Interviewer: The target is a DUF4286 domain-containing protein from Marinilabiliaceae: MFVFNTTFVIQASKFQQWEQWLNNTYKPLTKNMIPMCDIGTYEVMTSENKDERTVSVQCKVSTPSDLETIHKQSPMVLGQMSSEFGQDVLYFSTILKSL

The starting binder is a nanobody, numbered sequentially along its chain: QVQLVETGGGLVQPGGSLRLSCTASGFKFDPGYMRWVRQAPGKGLEWLSGIFVQYNFITYADSVKGRFTISRDNAKNTLYLQMNSLQPDDTAVYFCAADVMDDDSDFLHVEIKRYWGQGTQVTVSS

Backbone model:
Amino acid sequence: MFVFNTTFVIQASKFQQWEQWLNNTYKPLTKNMIPMCDIGTYEVMTSENKDERTVSVQCKVSTPSDLETIHKQSPMVLGQMSSEFGQDVLYFSTILKSL
Amino acid sequence: QVQLVETGGGLVQPGGSLRLSCTASGFKFDPGYMRWVRQAPGKGLEWLSGIFVQYNFITYADSVKGRFTISRDNAKNTLYLQMNSLQPDDTAVYFCAADVMDDDSDFLHVEIKRYWGQGTQVTVSS
């Protein structure tokens, strides 16, 4: 089991627009690339910063090939997001393997 | 070595239509993502539409959805933007851009090269 995780830090005032992008662009495109992927979306619980929301989006795949496909395409997808949102949404990605 | 050239801009009356073209030239041009953006006078860049080429996955900004249509002719290396129901606030310089994965990319290090056209003016006025 492999996970391509991307953590987004979203300005609260832009969260609704970002969530529309997630549901209308990121998730459908990822399912088109890897039909068998399992996508989980989790808000990170934070104690103090109400001006930002932090969300982990985890794409779970079963093969190294599917992980490579998502990883190689992610700069283009996240680049499009950055063109739309600028500095209002920041992100970083990590690659995980089940133990 | 890659060049993007936009054409098809001009003056059009409100309610009119224009079709923009963006032709790419260069050795082994194989973009992963192409897009149209515009810059109205005194304003920043506004993303309008894009296509993820391998998957033929198209997205639009809400401001142009239903009026603009992006398409691509792979044989001609040409990206199109059909613009209908144009209004004065569509007046802008329209740019084409493409993202190409660097040949030196590997699993742990992916680099994207971005190419921009010089733009074409669209003016919507009575």
């Amino acid at each position: 089991m492999f996970v391509f995780n991307t953590t987004f830090v979203i300005q609260a005032s832009k969260f609704q627009q970002w969530e529309q992008w997630l549901n209308n662009t990121y998730k459908p495109l990822t399912k088109n690339m890897i039909p068998m992927c399992d996508i989980g979306t989790y808000e990170v619980m934070t104690s103090e910063n109400k001006d930002e929301r932090t969300v982990s989006v985890q794409c779970k795949v079963s093969t190294p090939s599917d992980l490579e496909t998502i990883h190689k395409q992610s700069p283009m997808v996240l680049g499009q997001m950055s063109s739309e949102f600028g500095q209002d949404v920041l992100y970083f990605s990590t690659i995980l393997k089940s133990l | 070595q890659v060049q993007l050239v936009e054409t098809g801009g001009g003056l059009v009356q409100p309610g009119g239509s224009l079709r923009l073209s963006c032709t790419a030239s260069g050795f082994k041009f194989d973009p992963g993502y192409m897009r149209w953006v515009r810059q109205a006078p005194g304003k920043g860049l506004e993303w309008l539409s894009g296509i993820f080429v391998q998957y033929n996955f198209i997205t639009y900004a809400d401001s142009v959805k239903g009026r603009f249509t992006i398409s691509r002719d792979n044989a001609k290396n040409t990206l199109y933007l059909q613009m209908n129901s144009l209004q004065p606030d569509d007046t802008a310089v329209y740019f084409c851009a493409a993202d190409v994965m660097d040949d030196d990319s590997d699993f742990l290090h992916v680099e994207i090269k971005r190419y921009w056209g010089q733009g074409t003016q669209v003016t919507v006025s009575s």

Designer: All structures and binding effects here are computed, and only experiments could confirm them.

Interviewer: What happens in the first round, with Gln54Lys in the binder's CDR2?

Designer: It comes out level with the starting design in the prediction. Gln54 only grazes target Gln73, and lysine finds no lasting partner, while binder Val110 loses contact with target Lys72. The added charge seems to offer nothing, so the starting design remains the incumbent.

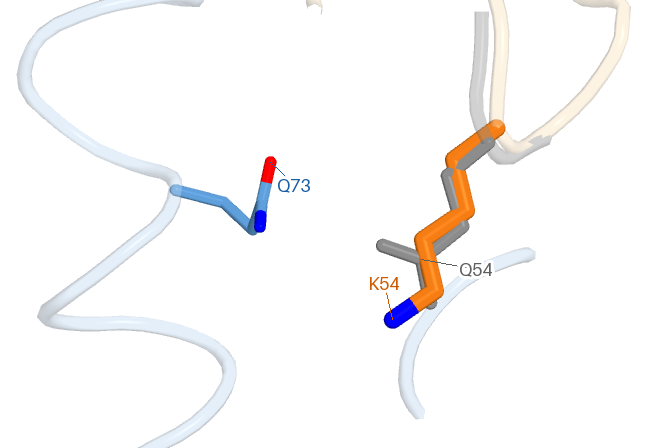
Gln54Lys is shown near target Gln73, with the old side chain gray, the new one orange and the target residue blue. Each close-up shows one of several predicted models, with close polar atoms joined by dashes; the description keeps to bonds found in a majority of the models.

Interviewer: And Phe107Met in CDR3?

Designer: That comes out behind and is dropped. Phe107 rests against target Leu67 and Glu68 and makes a backbone hydrogen bond to His71. With methionine, the binder cannot be placed reliably. A flexible chain may be a poor substitute for the broad, rigid ring.

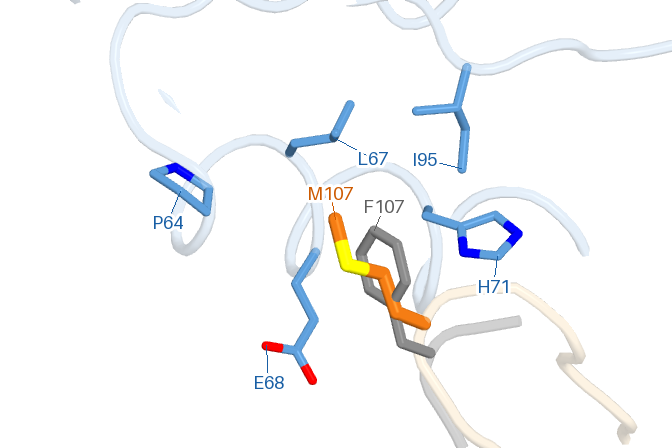
Phe107Met is shown with target Leu67, Glu68, His71 and Ile95.

Interviewer: What about Met101Ile, also in CDR3?

Designer: It comes out far ahead in the prediction and becomes the incumbent. Both side chains touch target Lys72 and Met76, but the surroundings change: binder Asp99 gains target Met76, binder Val110 gains target His71, and binder Ile112 loses Met76. Isoleucine is still hydrophobic but branched and less flexible, which may settle the loop against this helix.

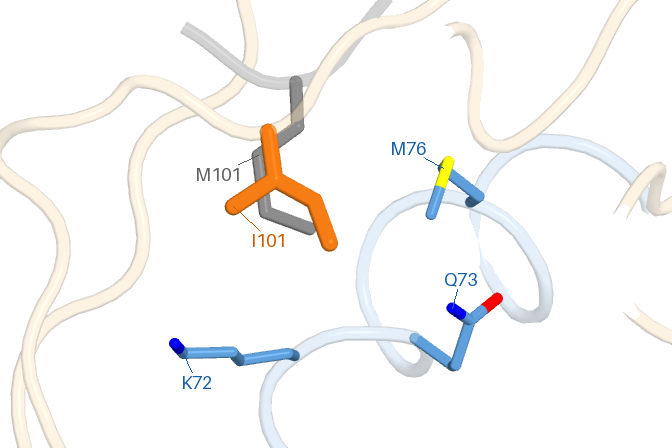
Met101Ile is shown with target Lys72, Gln73 and Met76.

Interviewer: How does Lys28Thr in CDR1 fare?

Designer: The prediction is essentially unchanged, and the incumbent stays. Neither residue keeps contact with the target, which probably explains why losing the charge matters little.

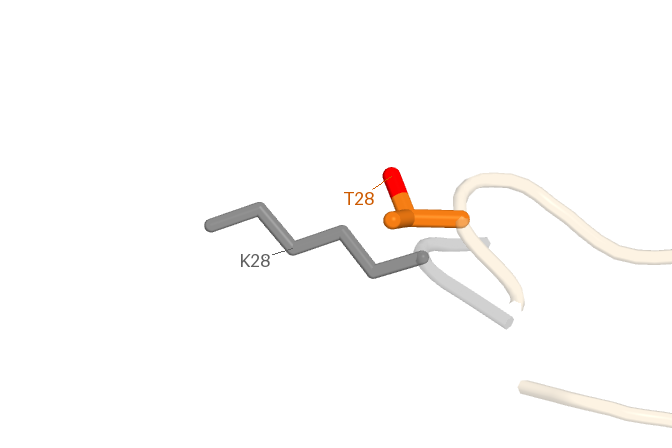
Lys28Thr is shown with no target residue close enough to draw.

Interviewer: And Ile58Pro in CDR2?

Designer: It falls far behind, so isoleucine stays. Neither residue engages the target, yet the binder shifts. Its Phe52 gains target Thr25, its Gln54 hydrogen-bonds to Gln73, and its Ile112 regains Met76, but its framework Trp47 loses target Gln80, Ser83 and Glu84. Proline restricts the backbone and lacks an amide hydrogen, so it may distort the support for neighboring contact residues.

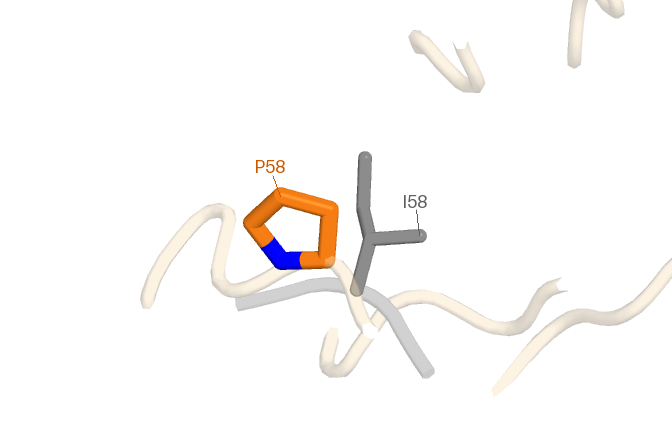
Ile58Pro is shown with no target residue within drawing range.

Interviewer: What comes of combining Phe29Asp in CDR1 with Ser105Asp and His109Asp in CDR3?

Designer: Together they come out far behind and are discarded. None of the new aspartates holds onto the target, whereas His109 brushes target His71. Binder Asp103 gains a salt bridge to target Lys72, and binder Ile101 reaches Gln73, but the binder's Trp47 loses Gln80 and Ser83 and its Val110 loses His71. Added negative charge may disturb the loops, though no single replacement can be blamed.

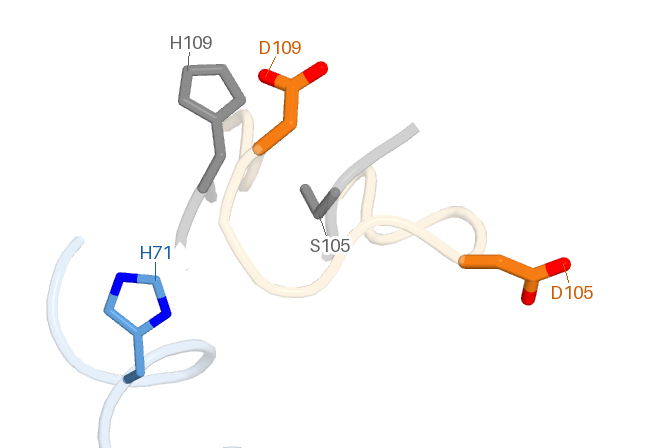
His109Asp and Ser105Asp are shown with target His71.

Interviewer: What does Val110Met in CDR3 do?

Designer: The prediction puts it far behind, and valine stays. Val110 nestles against target His71, Lys72 and Pro75, while the methionine variant has no dependable binding arrangement. The longer chain may not fit so close to the helix.

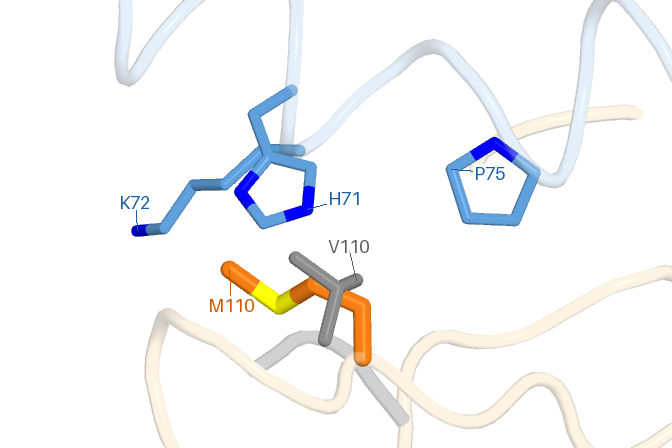
Val110Met is shown with target His71, Lys72 and Pro75.

Interviewer: And Ile112Val, further along that loop?

Designer: It also comes out far behind and is not kept. Ile112 lies against target Pro75, whereas valine touches Met76 instead. Binder Trp47 loses target Ser83, and binder Val110 loses target His71. Removing just one carbon appears to loosen packing beyond the site itself.

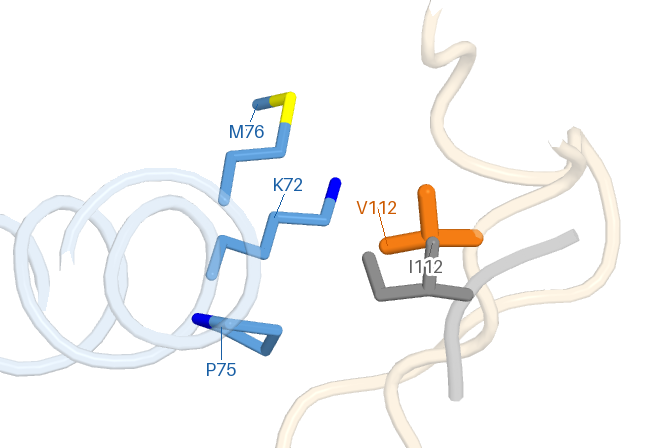
Ile112Val is shown with target Lys72, Pro75 and Met76.

Interviewer: How about Leu108Trp in CDR3?

Designer: This one comes out ahead and joins Ile101 in the incumbent. Leucine and tryptophan both merely skim target His71, so the contacts do not explain the gain.

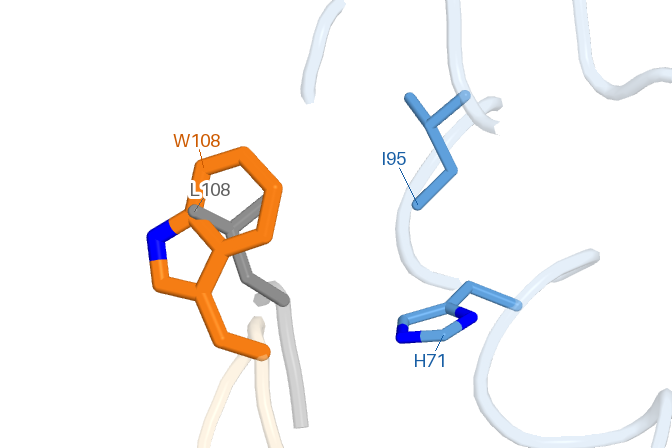
Leu108Trp is shown with target His71 and Ile95.

Interviewer: The next round combines Tyr55Phe and Phe57Tyr in CDR2 with Asp99Phe in CDR3. What happens?

Designer: The set lands far behind in the prediction, so the incumbent stands. Binder Tyr55 sits against target Leu29, Asn32, Met33 and Gln73, binder Phe57 against target Thr25, Pro28 and Leu29, and binder Asp99 against target Met76. The variant's placement is uncertain. Moving a hydroxyl between the rings could mismatch their surroundings, or the new ring at 99 could crowd the interface, but these effects cannot be separated.

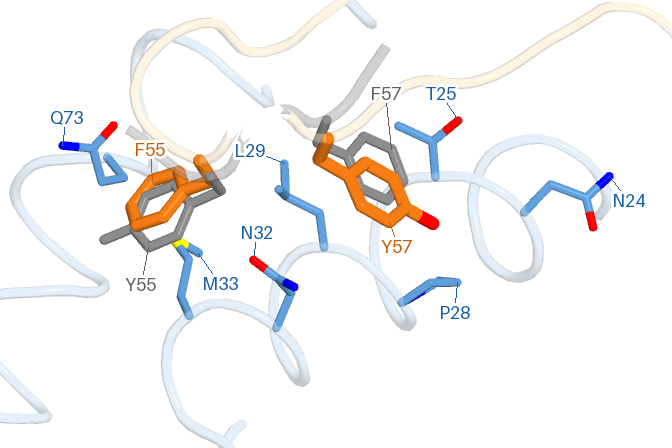
Tyr55Phe and Phe57Tyr are shown with target Thr25, Pro28, Leu29, Asn32, Met33 and Gln73.

Interviewer: What about Ile112Val now that the binder carries Trp108?

Designer: Again it comes out far behind and is dropped. This time valine keeps target Pro75 and adds Met76, but binder Trp47 once more loses target Ser83. Simply touching Pro75 seems insufficient, and isoleucine's fuller shape may help seat the binder.

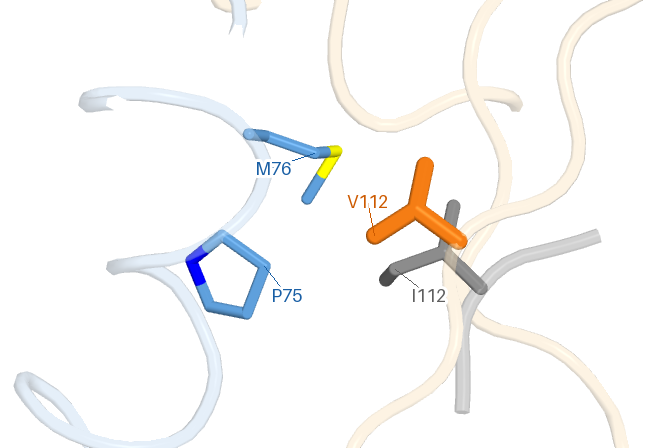
Ile112Val is shown with target Pro75 and Met76.

Interviewer: And Lys28Thr on this incumbent?

Designer: It is about level again and is not carried forward. As before, neither lysine nor threonine has a stable partner on the target.

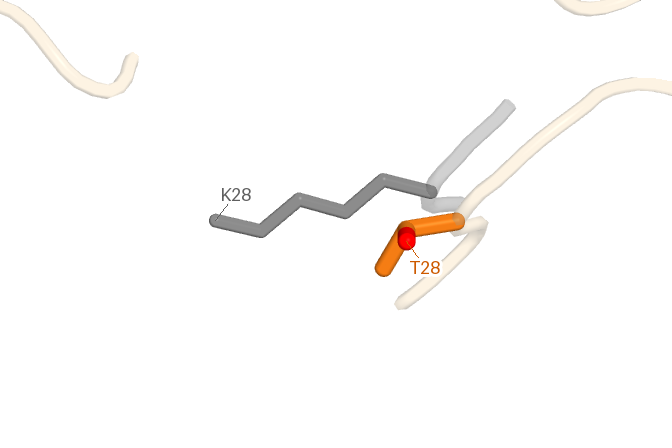
Lys28Thr is shown without target residues, as none is near enough.

Interviewer: What happens with Ile101Asp in CDR3?

Designer: Aspartate comes out behind, so isoleucine stays. It forms a salt bridge with target Lys72 but gives up isoleucine's packing against Lys72 and Met76. The charge pair apparently does not repay the lost hydrophobic contact and the cost of drawing a carboxylate out of water.

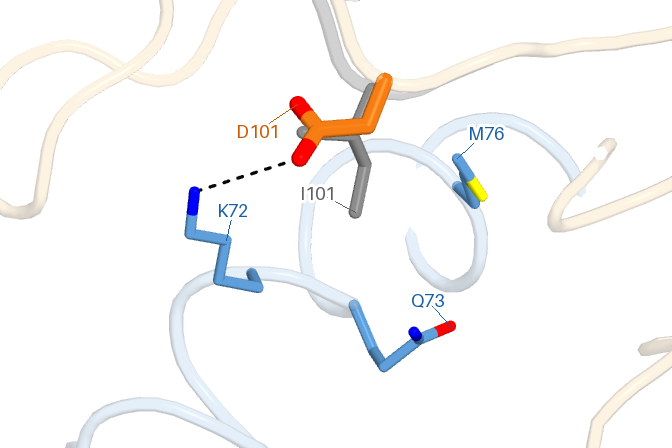
Ile101Asp is shown with target Lys72, Gln73 and Met76.

Interviewer: How do Phe52Val and Thr59Ser in CDR2 fare alongside Ile112Val?

Designer: They come out far behind, and none is kept. In the incumbent, Phe52 spans target Leu29, Met76, Val77 and Gln80, while binder Thr59 meets Thr25 and binder Ile112 meets Pro75. Every replacement shrinks a contacting side chain, and no trustworthy arrangement emerges. Lost packing is a plausible cause, but Ile112Val is already costly alone, so the share of the other two is unknown.

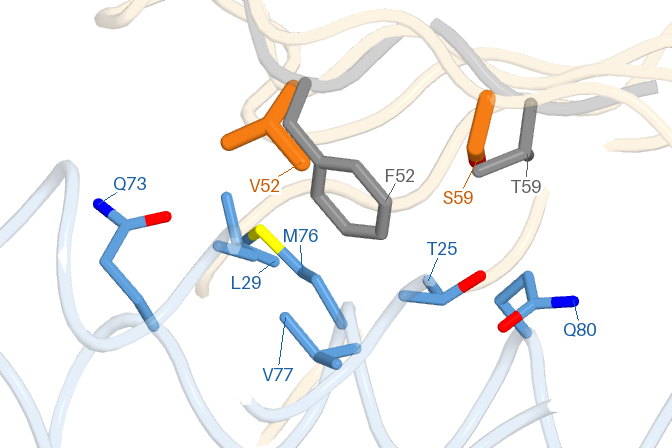
Phe52Val and Thr59Ser are shown with target Thr25, Leu29, Met76, Val77 and Gln80.

Interviewer: What about His109Asn, Val110Ile and Arg114Lys, all in CDR3?

Designer: The trio comes out ahead in the prediction, and all three enter the incumbent. Binder positions 109 and 114 make no persistent contact before or after. Ile110 keeps valine's contacts with target His71 and Lys72 but loses Pro75. Unlike methionine, it preserves branching near the backbone, which may suit the site, though the gain cannot be assigned to any one replacement.

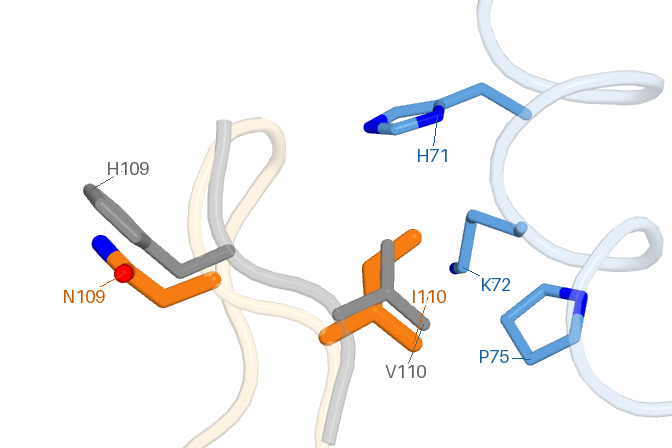
Val110Ile and His109Asn are shown with target His71, Lys72 and Pro75.

Interviewer: And Asp30Gly and Gly32Ala in CDR1, together with Ile58Pro?

Designer: That combination comes out far behind and is set aside. Gly32 lightly touches target Met76, while none of the new residues maintains a contact. Binder Trp47 and Phe52 both lose target Gln80, and binder Thr59 loses target Thr25. Proline is a likely contributor, given its result alone, but the CDR1 replacements may matter too.

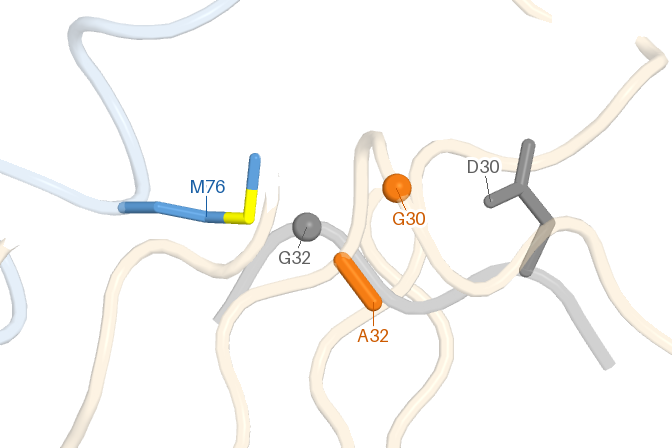
Gly32Ala and Asp30Gly are shown with target Met76.

Interviewer: Which design is best overall?

Designer: The one carrying Met101Ile, Leu108Trp, His109Asn, Val110Ile and Arg114Lys. It comes out far ahead of the start, with a confidently predicted interface: QVQLVETGGGLVQPGGSLRLSCTASGFKFDPGYMRWVRQAPGKGLEWLSGIFVQYNFITYADSVKGRFTISRDNAKNTLYLQMNSLQPDDTAVYFCAADVIDDDSDFWNIEIKKYWGQGTQVTVSS

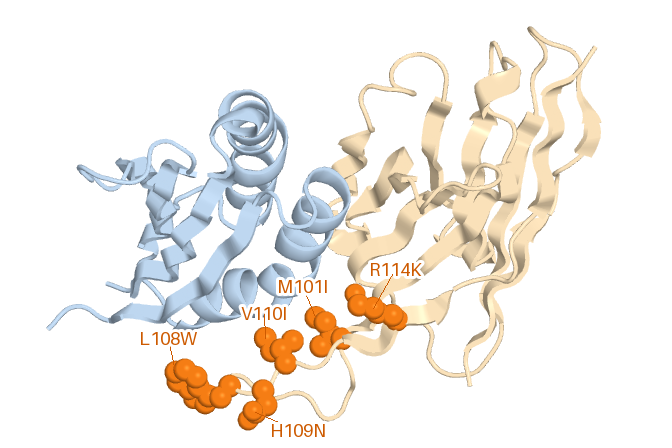
The final complex is shown with the target pale blue, the binder pale orange and the side chains that differ from the start as orange spheres.

Interviewer: What does this target want from a binder?

Designer: The predictions favor aromatic and branched hydrophobic side chains laid against its helices. The binder's Phe52, Tyr55 and Phe57 surround target Leu29, with binder Thr59 alongside on Thr25. Its Tyr33 and Trp47 cover the area around target Gln80, and reduced Trp47 contact accompanies several setbacks. None of these positions is varied alone, so their preferences rest mainly on the modelled contacts.

In CDR3, the predictions favor phenylalanine over methionine at 107, against target Leu67, Glu68, His71 and Ile95. They favor isoleucine at 101 against Lys72 and Met76, isoleucine at 112 against Pro75, and a branched isoleucine or valine at 110 beside His71 and Lys72. Tryptophan at 108 helps for reasons that remain unclear.

They disfavor methionine at 101, 107 or 110, valine at 112, and trading packing for a salt bridge at 101. The group of aspartates at 29, 105 and 109 is also best avoided, as is proline at 58, which is predicted to upset binding even without a contact of its own.